# Minibinder interactions with a JAB domain-containing protein

The target is a JAB domain-containing protein.

Target sequence: MATMVYDSDLRTLNESELVYKISNRKDVNFNNESTFEDFVQQLTPGRKETALAVIELYTRMKAKKDNANRILSSLDIYTLMHPIMANLEVEESWAIFMNMASRVIKSQRISKGGLSSTAVDVRVILKEALLCNAVSIALVHNHPSGAIRPSREDDRLTKSLADACNILNIRLVDHVIVTDGHFYSYADEGRL

Starting binder sequence: MSEIERRYFSPEAMARFRRAQARLGRAQKDRLADLLLLVVEPGLSPAERRRYEREFERLERAA

Here is the predicted structure of the unmutated complex.
Amino acid sequence: MATMVYDSDLRTLNESELVYKISNRKDVNFNNESTFEDFVQQLTPGRKETALAVIELYTRMKAKKDNANRILSSLDIYTLMHPIMANLEVEESWAIFMNMASRVIKSQRISKGGLSSTAVDVRVILKEALLCNAVSIALVHNHPSGAIRPSREDDRLTKSLADACNILNIRLVDHVIVTDGHFYSYADEGRL
Amino acid sequence: MSEIERRYFSPEAMARFRRAQARLGRAQKDRLADLLLLVVEPGLSPAERRRYEREFERLERAA
């Protein structure tokens, strides 16, 4: 949100005082018969146009903020994780846990020093998904070498996690490999 | 889906699990999640699975 021209003193005003600042009118009350929408419609043409533009702009900015932690594409995964992972000196694996609205519940490091396809690593991921009530998971790791193609071990882990997710009725939405400036997505490549 | 998977991972079963977790203390939440994963563990003997299932059901009922 851009900084307001006024300081925070507006937050101390009651509704009548705010109404006055918008409309230069003093006797406006909001109730079942006189709504905020009625108030806006009754403003003078110039004030009305300005108010509607501010409302529309705020609505759009609020929707952007509400979408900030949603994972709808591989690019969203990359954008979320790149600041954390792109310049790491060692390989790390992370899991992103999401709710039914595809909002991130949390991101958690699963391993440091390489990927593992052992039952322990998959079990750790699934236990955390159960504890945080995740309905979907994205797996993410980096290659410090800069190689963006999956290794054979990446493929084995992806399959192991996908199979386990199916048993638990949790959706594995993607596995993304992050490098500086680039990423590989199993989902985008049809290999998930 | 196996009958065990339907028993423990159907929408209704998961709803019961989440309600139990909301009522349990931290250590019991952790154990309940472990037990849920153990009942579907590959290579588990029928006797081991039954022991885990009984513990899970007891803990879930106590919640």
């Amino acid at each position: 949100m851009a900084t307001m021209v006024y300081d925070s003193d507006l937050r101390t005003l009651n509704e009548s005082e705010l109404v006055y600042k918008i409309s230069n009118r003093k006797d406006v009350n909001f109730n079942n018969e006189s709504t905020f929408e009625d108030f806006v419609q009754q403003l003078t043409p110039g004030r009305k146009e300005t108010a509607l533009a501010v409302i529309e702009l705020y609505t759009r900015m609020k929707a952007k903020k509400d979408n900030a932690n949603r994972i709808l594409s591989s690019l969203d995964i990359y954008t979320l994780m790149h600041p954390i992972m792109a310049n790491l000196e060692v390989e790390e694996s992370w899991a992103i846990f999401m709710n039914m609205a595809s909002r991130v519940i949390k991101s958690q490091r699963i391993s440091k020093g390489g990927l593992s396809s052992t039952a322990v690593d998959v079990r750790v991921i699934l236990k955390e998904a159960l504890l945080c009530n995740a309905v979907s998971i994205a797996l993410v790791h980096n290659h410090p070498s800069g190689a963006i193609r999956p290794s054979r071990e990446d493929d084995r882990l992806t399959k192991s996690l996908a199979d386990a997710c199916n048993i638990l009725n949790i959706r594995l939405v993607d596995h993304v490999i992050v490098t500086d400036g680039h990423f590989y997505s199993y989902a985008d490549e049809g290999r998930l | 889906m196996s009958e065990i998977e339907r028993r423990y991972f159907s929408p209704e079963a998961m709803a019961r699990f989440r309600r139990a977790q909301a009522r349990l203390g931290r250590a019991q939440k952790d154990r309940l999640a472990d037990l849920l994963l153990l009942v579907v563990e590959p290579g588990l003997s029928p006797a081991e699975r039954r022991r885990y299932e009984r513990e899970f059901e007891r803990l879930e009922r106590a919640a």

All structures and outcomes here are computed rather than measured, so every statement about binding is a prediction drawn from a modeled interface.

## Helix 3 and its surroundings

The first variant combines Phe9Tyr in helix 1 with Leu37Asn in helix 3, and it ranks far worse than the starting design. Phe9 originally rests against target Leu168, while Leu37 nestles among target Leu126, Lys127, Leu130 and Leu168. Both mutations bring polar groups to a greasy surface. The variant cannot be placed reliably, and their effects cannot be separated.

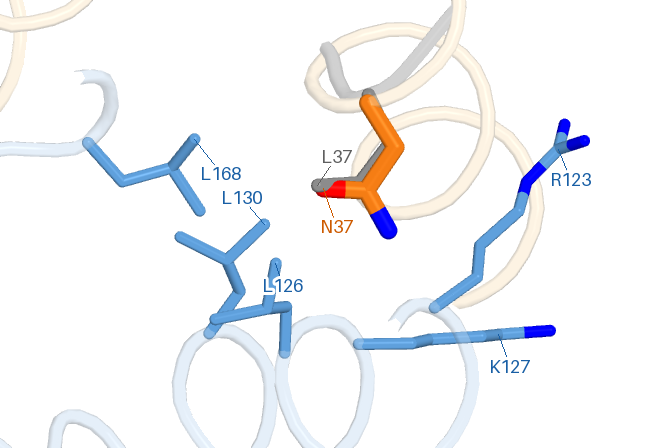
Leu37Asn overlaid on the earlier pose near target Leu126, Leu130 and Leu168, with the old side chain gray, the new one orange and target residues blue. In every panel, a dashed line is a polar contact in that particular model; some don't hold up in repeat predictions, and the text doesn't count them.

Leu37Gly alone is predicted to diminish binding sharply. Again the binder's placement is uncertain. Glycine offers the target leucines no side chain and tends to destabilize helices, and either effect could be responsible.

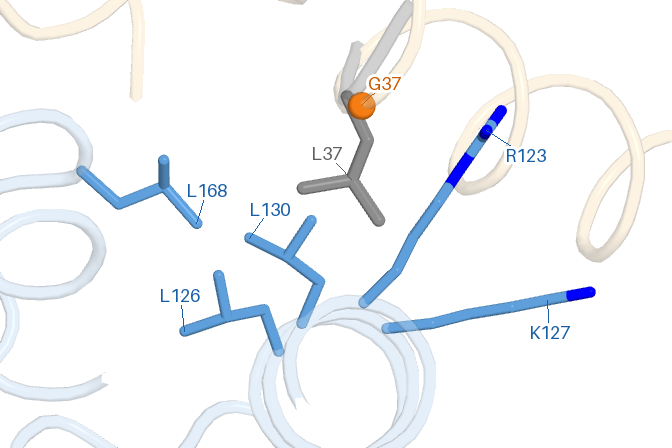
Leu37Gly overlaid on the earlier pose beside target Leu126, Lys127, Leu130 and Leu168.

Pairing Leu37Ile with Glu41Ile, in the loop after helix 3, ranks worse. Ile37 still reaches the target leucines but exchanges target Lys127 for Arg123. Ile41 touches target Ala164 and gives up the glutamate's salt bridge to Arg123. Either the altered branching or the missing charge may be costly.

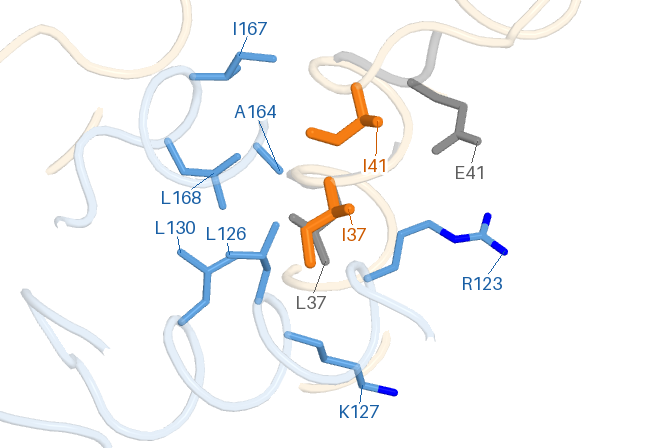
Leu37Ile and Glu41Ile with target Arg123, Leu126, Leu130, Ala164 and Leu168.

Asp30Glu with Asp34Glu, both in helix 3, also ranks worse. Each aspartate forms a salt bridge with target Lys127, whereas Glu30 lies against target Leu131 and Glu34 finds no lasting partner. The charge is unchanged, which suggests that side-chain length matters here.

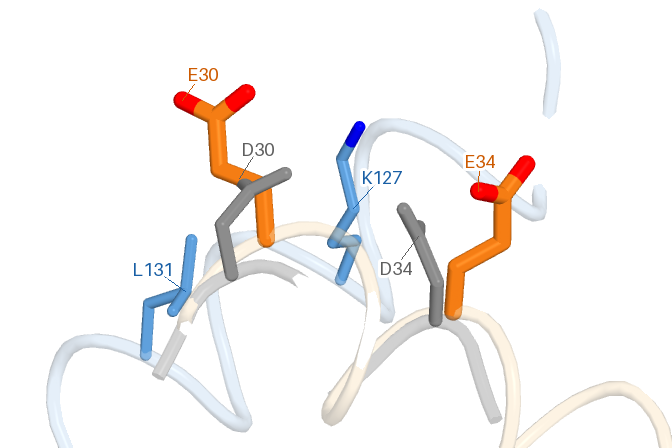
Asp30Glu and Asp34Glu with target Lys127 and Leu131.

## Helices 1 and 2 and the charged positions

Glu5Tyr in helix 1, together with Glu41Lys, is predicted to diminish binding. Position 5 shifts its contact from target Ile167 to Asn169. Lys41 loses the salt bridge to target Arg123 and may be repelled by it. The starting sequence remains the working design.

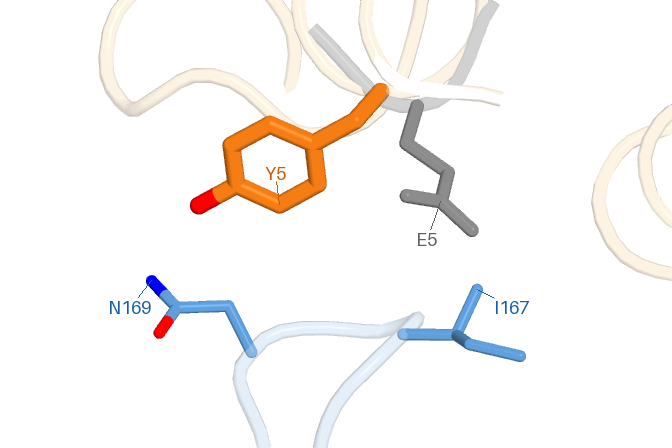
Glu5Tyr with target Ile167 and Asn169.

Met14Leu in helix 2 and Leu38Asp in helix 3 together rank better, and both enter the working design. Position 14 merely grazes the target, at Leu130 before and at Leu168 and Asn169 afterward. Asp38 replaces an unengaged leucine and forms a salt bridge with target Arg123. Binder Asp34 gains a salt bridge and a backbone hydrogen bond to the same arginine, although Leu37 loses target Leu168. The added charge pairing is a plausible cause, but neither mutation is tested alone.

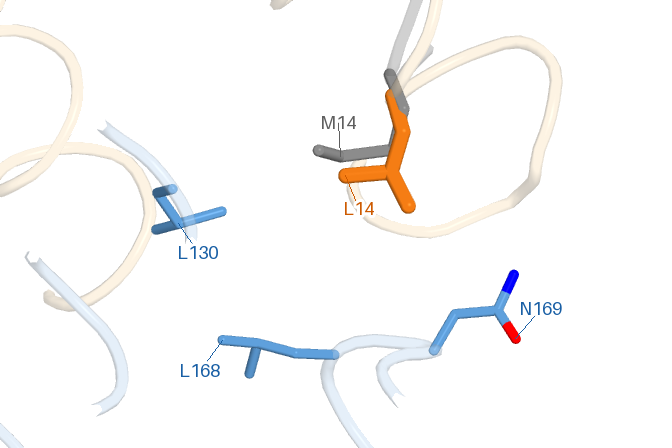
Met14Leu with target Leu130, Leu168 and Asn169.

Asp30Ser leaves the ranking essentially unchanged and is not retained. A hydrogen bond to target Lys127 replaces the salt bridge, so a small neutral partner appears sufficient in this background.

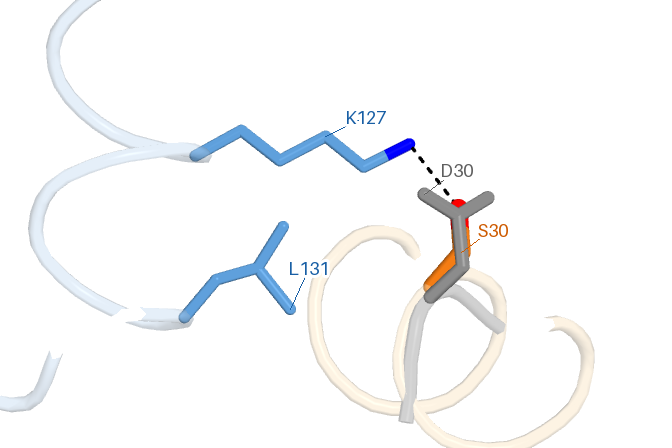
Asp30Ser with target Lys127 and Leu131.

Phe9Met is predicted to boost binding and joins the working design. The phenyl ring lies against target Leu168, whereas methionine meets Ile167 and makes a backbone hydrogen bond to Asn169. Binder Ser10 and Pro11 also engage Asn169, and Leu36 reaches Leu168, while Glu41 loses its salt bridge to target Arg123. The flexible side chain may let this part of the binder settle against the target loop.

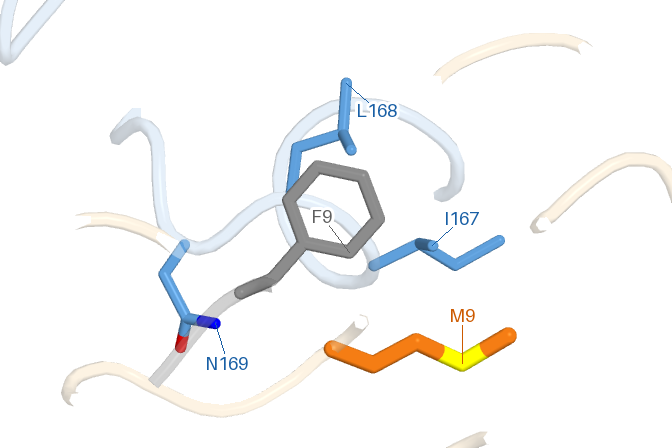
Phe9Met with target Ile167, Leu168 and Asn169.

The combination of Glu5Gln and Gln21Leu, the latter in helix 2, ranks far worse. Position 5 now sits clear of the target with either residue, and Leu21 makes firmer contact with target Leu130 than the glutamine does. However, Met9 leaves target Ile167, and both Met9 and Ser10 lose their backbone hydrogen bonds to Asn169. These losses may outweigh the local gain.

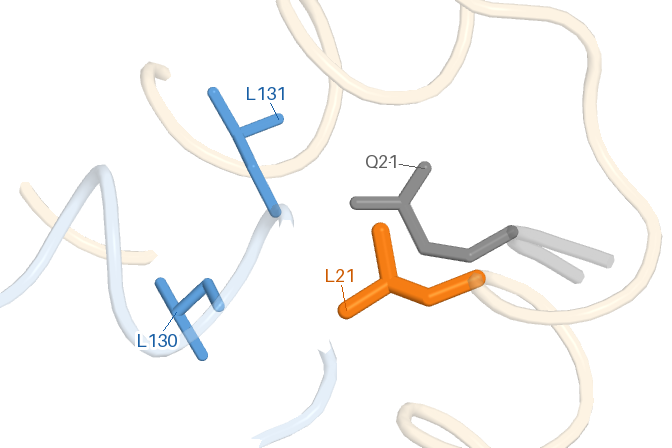
Gln21Leu with target Leu130 and Leu131.

## Contacts along helices 2 and 3

Phe17Tyr in helix 2 with Asp34Gln is predicted to diminish binding substantially. Tyr17 preserves the ring's contact with target Leu130 and adds a hydrogen bond to its backbone. Gln34 hydrogen-bonds to target Lys127 but forfeits the salt bridges to Lys127 and Arg123. Binder Gln21 gains hydrogen bonds, while Ser10 and Leu14 leave target Asn169. The lost charge is a likely contributor, though it is not isolated.

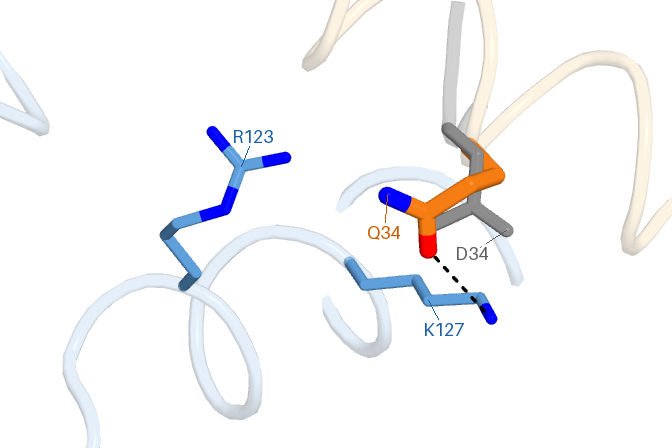
Asp34Gln with target Arg123 and Lys127.

Arg18Asn in helix 2, combined with Asp38Gln, ranks far worse. Arg18 hydrogen-bonds to the backbone of target Ala134, whereas the shorter asparagine only brushes Leu130 and Asn133. Neutral Gln38 abandons target Arg123. The binder's backbone hydrogen bonds to Asn169 also disappear, so several losses may contribute.

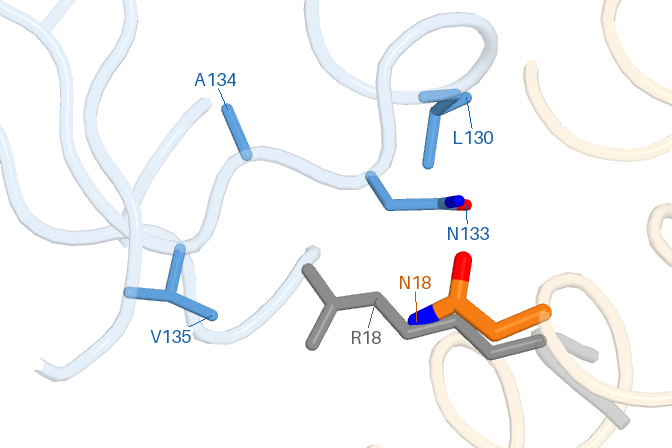
Arg18Asn with target Leu130, Asn133 and Ala134.

Asp30Ser, tried again on the design carrying Met9, ranks far worse. Serine once more hydrogen-bonds to target Lys127 in place of the salt bridge, but Met9, Ser10 and Pro11 lose interactions with target Asn169. The local chemistry does not explain the difference from the earlier result, and the effect seems to depend on the surrounding sequence.

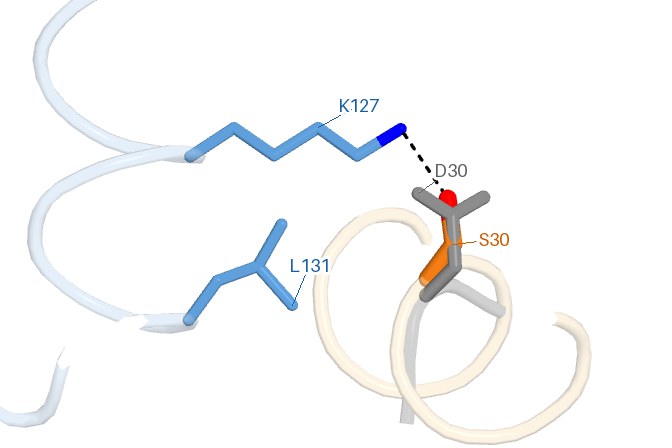
Asp30Ser with target Lys127 and Leu131.

Val40Met, in helix 3, is predicted to diminish binding greatly. The longer side chain keeps valine's contact with target Ile167 and extends to Leu168, and binder Gln21 and Glu41 gain polar contacts. Yet Met9, Ser10 and Leu14 lose interactions with target Asn169. The extra bulk may push that part of the binder away from the loop.

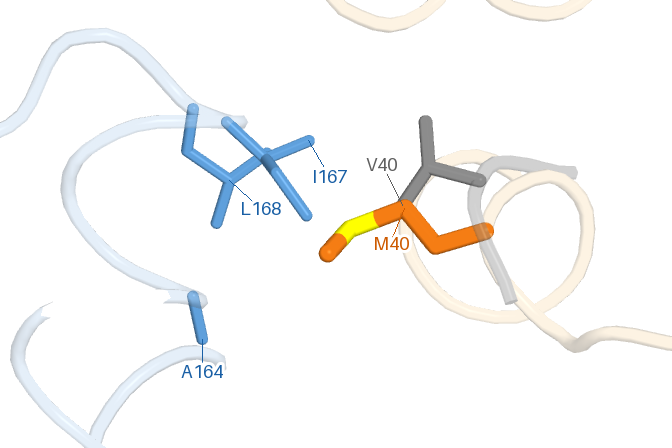
Val40Met with target Ala164, Ile167 and Leu168.

Asp30Tyr with Asp38Glu ranks far worse. The aspartates pair with target Lys127 and Arg123, respectively, and the variant substitutes a bulky neutral ring and a longer acid. No dependable model of the complex emerges, so the structural cause is unknown.

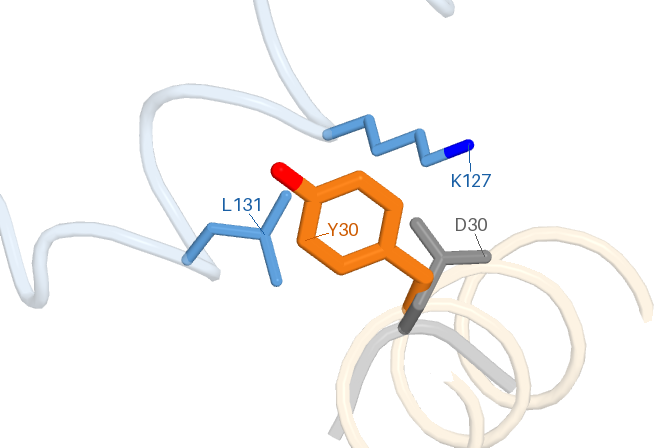
Asp30Tyr with target Lys127 and Leu131.

The reversion Met9Phe, together with Arg18Gln, ranks worse. Phe9 touches target Ile167 and Leu168 and keeps the backbone hydrogen bond to Asn169, but Ser10, Pro11 and Leu14 leave that asparagine. Gln18 lies against target Asn133 without arginine's hydrogen bond to Ala134. The result fits the earlier preference for methionine, although either mutation could contribute.

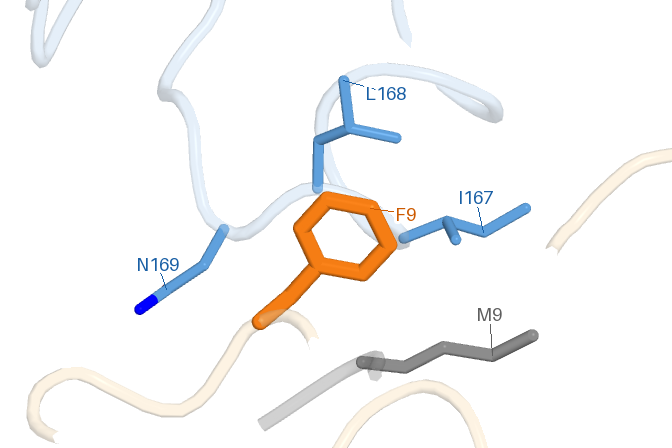
Met9Phe with target Ile167, Leu168 and Asn169.

Arg18Tyr with Asp30Ser ranks better, and both are retained. Tyr18 keeps the hydrogen bond to the backbone of target Ala134, adds one to that of Ala129, and lies across Leu130, Asn133 and Ala134. Ser30 again hydrogen-bonds to target Lys127. Binder Val40 gains target Leu168, while Ser10 and Leu14 leave Asn169 and Ala33 leaves Leu131. Because Asp30Ser alone ranks far worse in this background, the gain points to tyrosine, whose rigid ring and hydroxyl can serve nonpolar and polar partners at once.

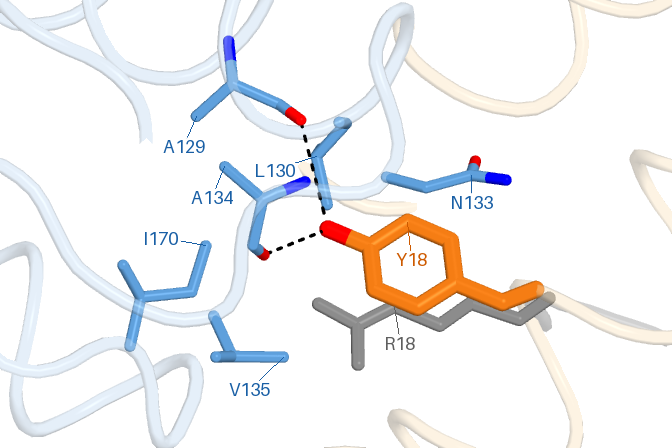
Arg18Tyr with target Ala129, Leu130, Asn133 and Ala134.

## The interface as a whole

This last variant is the best overall and ranks far better than the start, with a confidently predicted interface. It carries Phe9Met, Met14Leu, Arg18Tyr, Asp30Ser and Leu38Asp.

Final binder sequence: MSEIERRYMSPEALARFYRAQARLGRAQKSRLADLLLDVVEPGLSPAERRRYEREFERLERAA

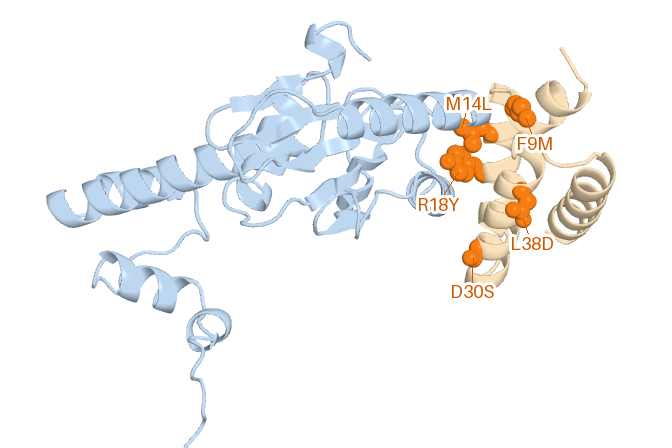
The final complex, with the target pale blue, the binder pale orange and the side chains that differ from the start as orange spheres.

The predictions favor a nonpolar binder surface over target Leu126, Leu130, Ile167 and Leu168, supplied by Phe17, Ala33, Leu36, Leu37 and Val40. Beside it, they favor short acidic side chains at binder positions 34 and 38, facing target Arg123 and Lys127. Position 30 takes aspartate or, in some backgrounds, serine. At the target loops, the preferred residues are a tyrosine at binder position 18, reaching the backbones of Ala129 and Ala134, and a flexible methionine at position 9, with its backbone hydrogen bond to Asn169.

The predictions argue against removing the side chain at position 37 or enlarging Val40 to methionine. Less certainly, since the evidence comes from paired mutations, they disfavor neutralizing or lengthening Asp34 and Asp38 and placing a short amide at position 18 or 37. New local contacts are a poor guide on their own, particularly when they come at the expense of the backbone hydrogen bond between binder Met9 and target Asn169.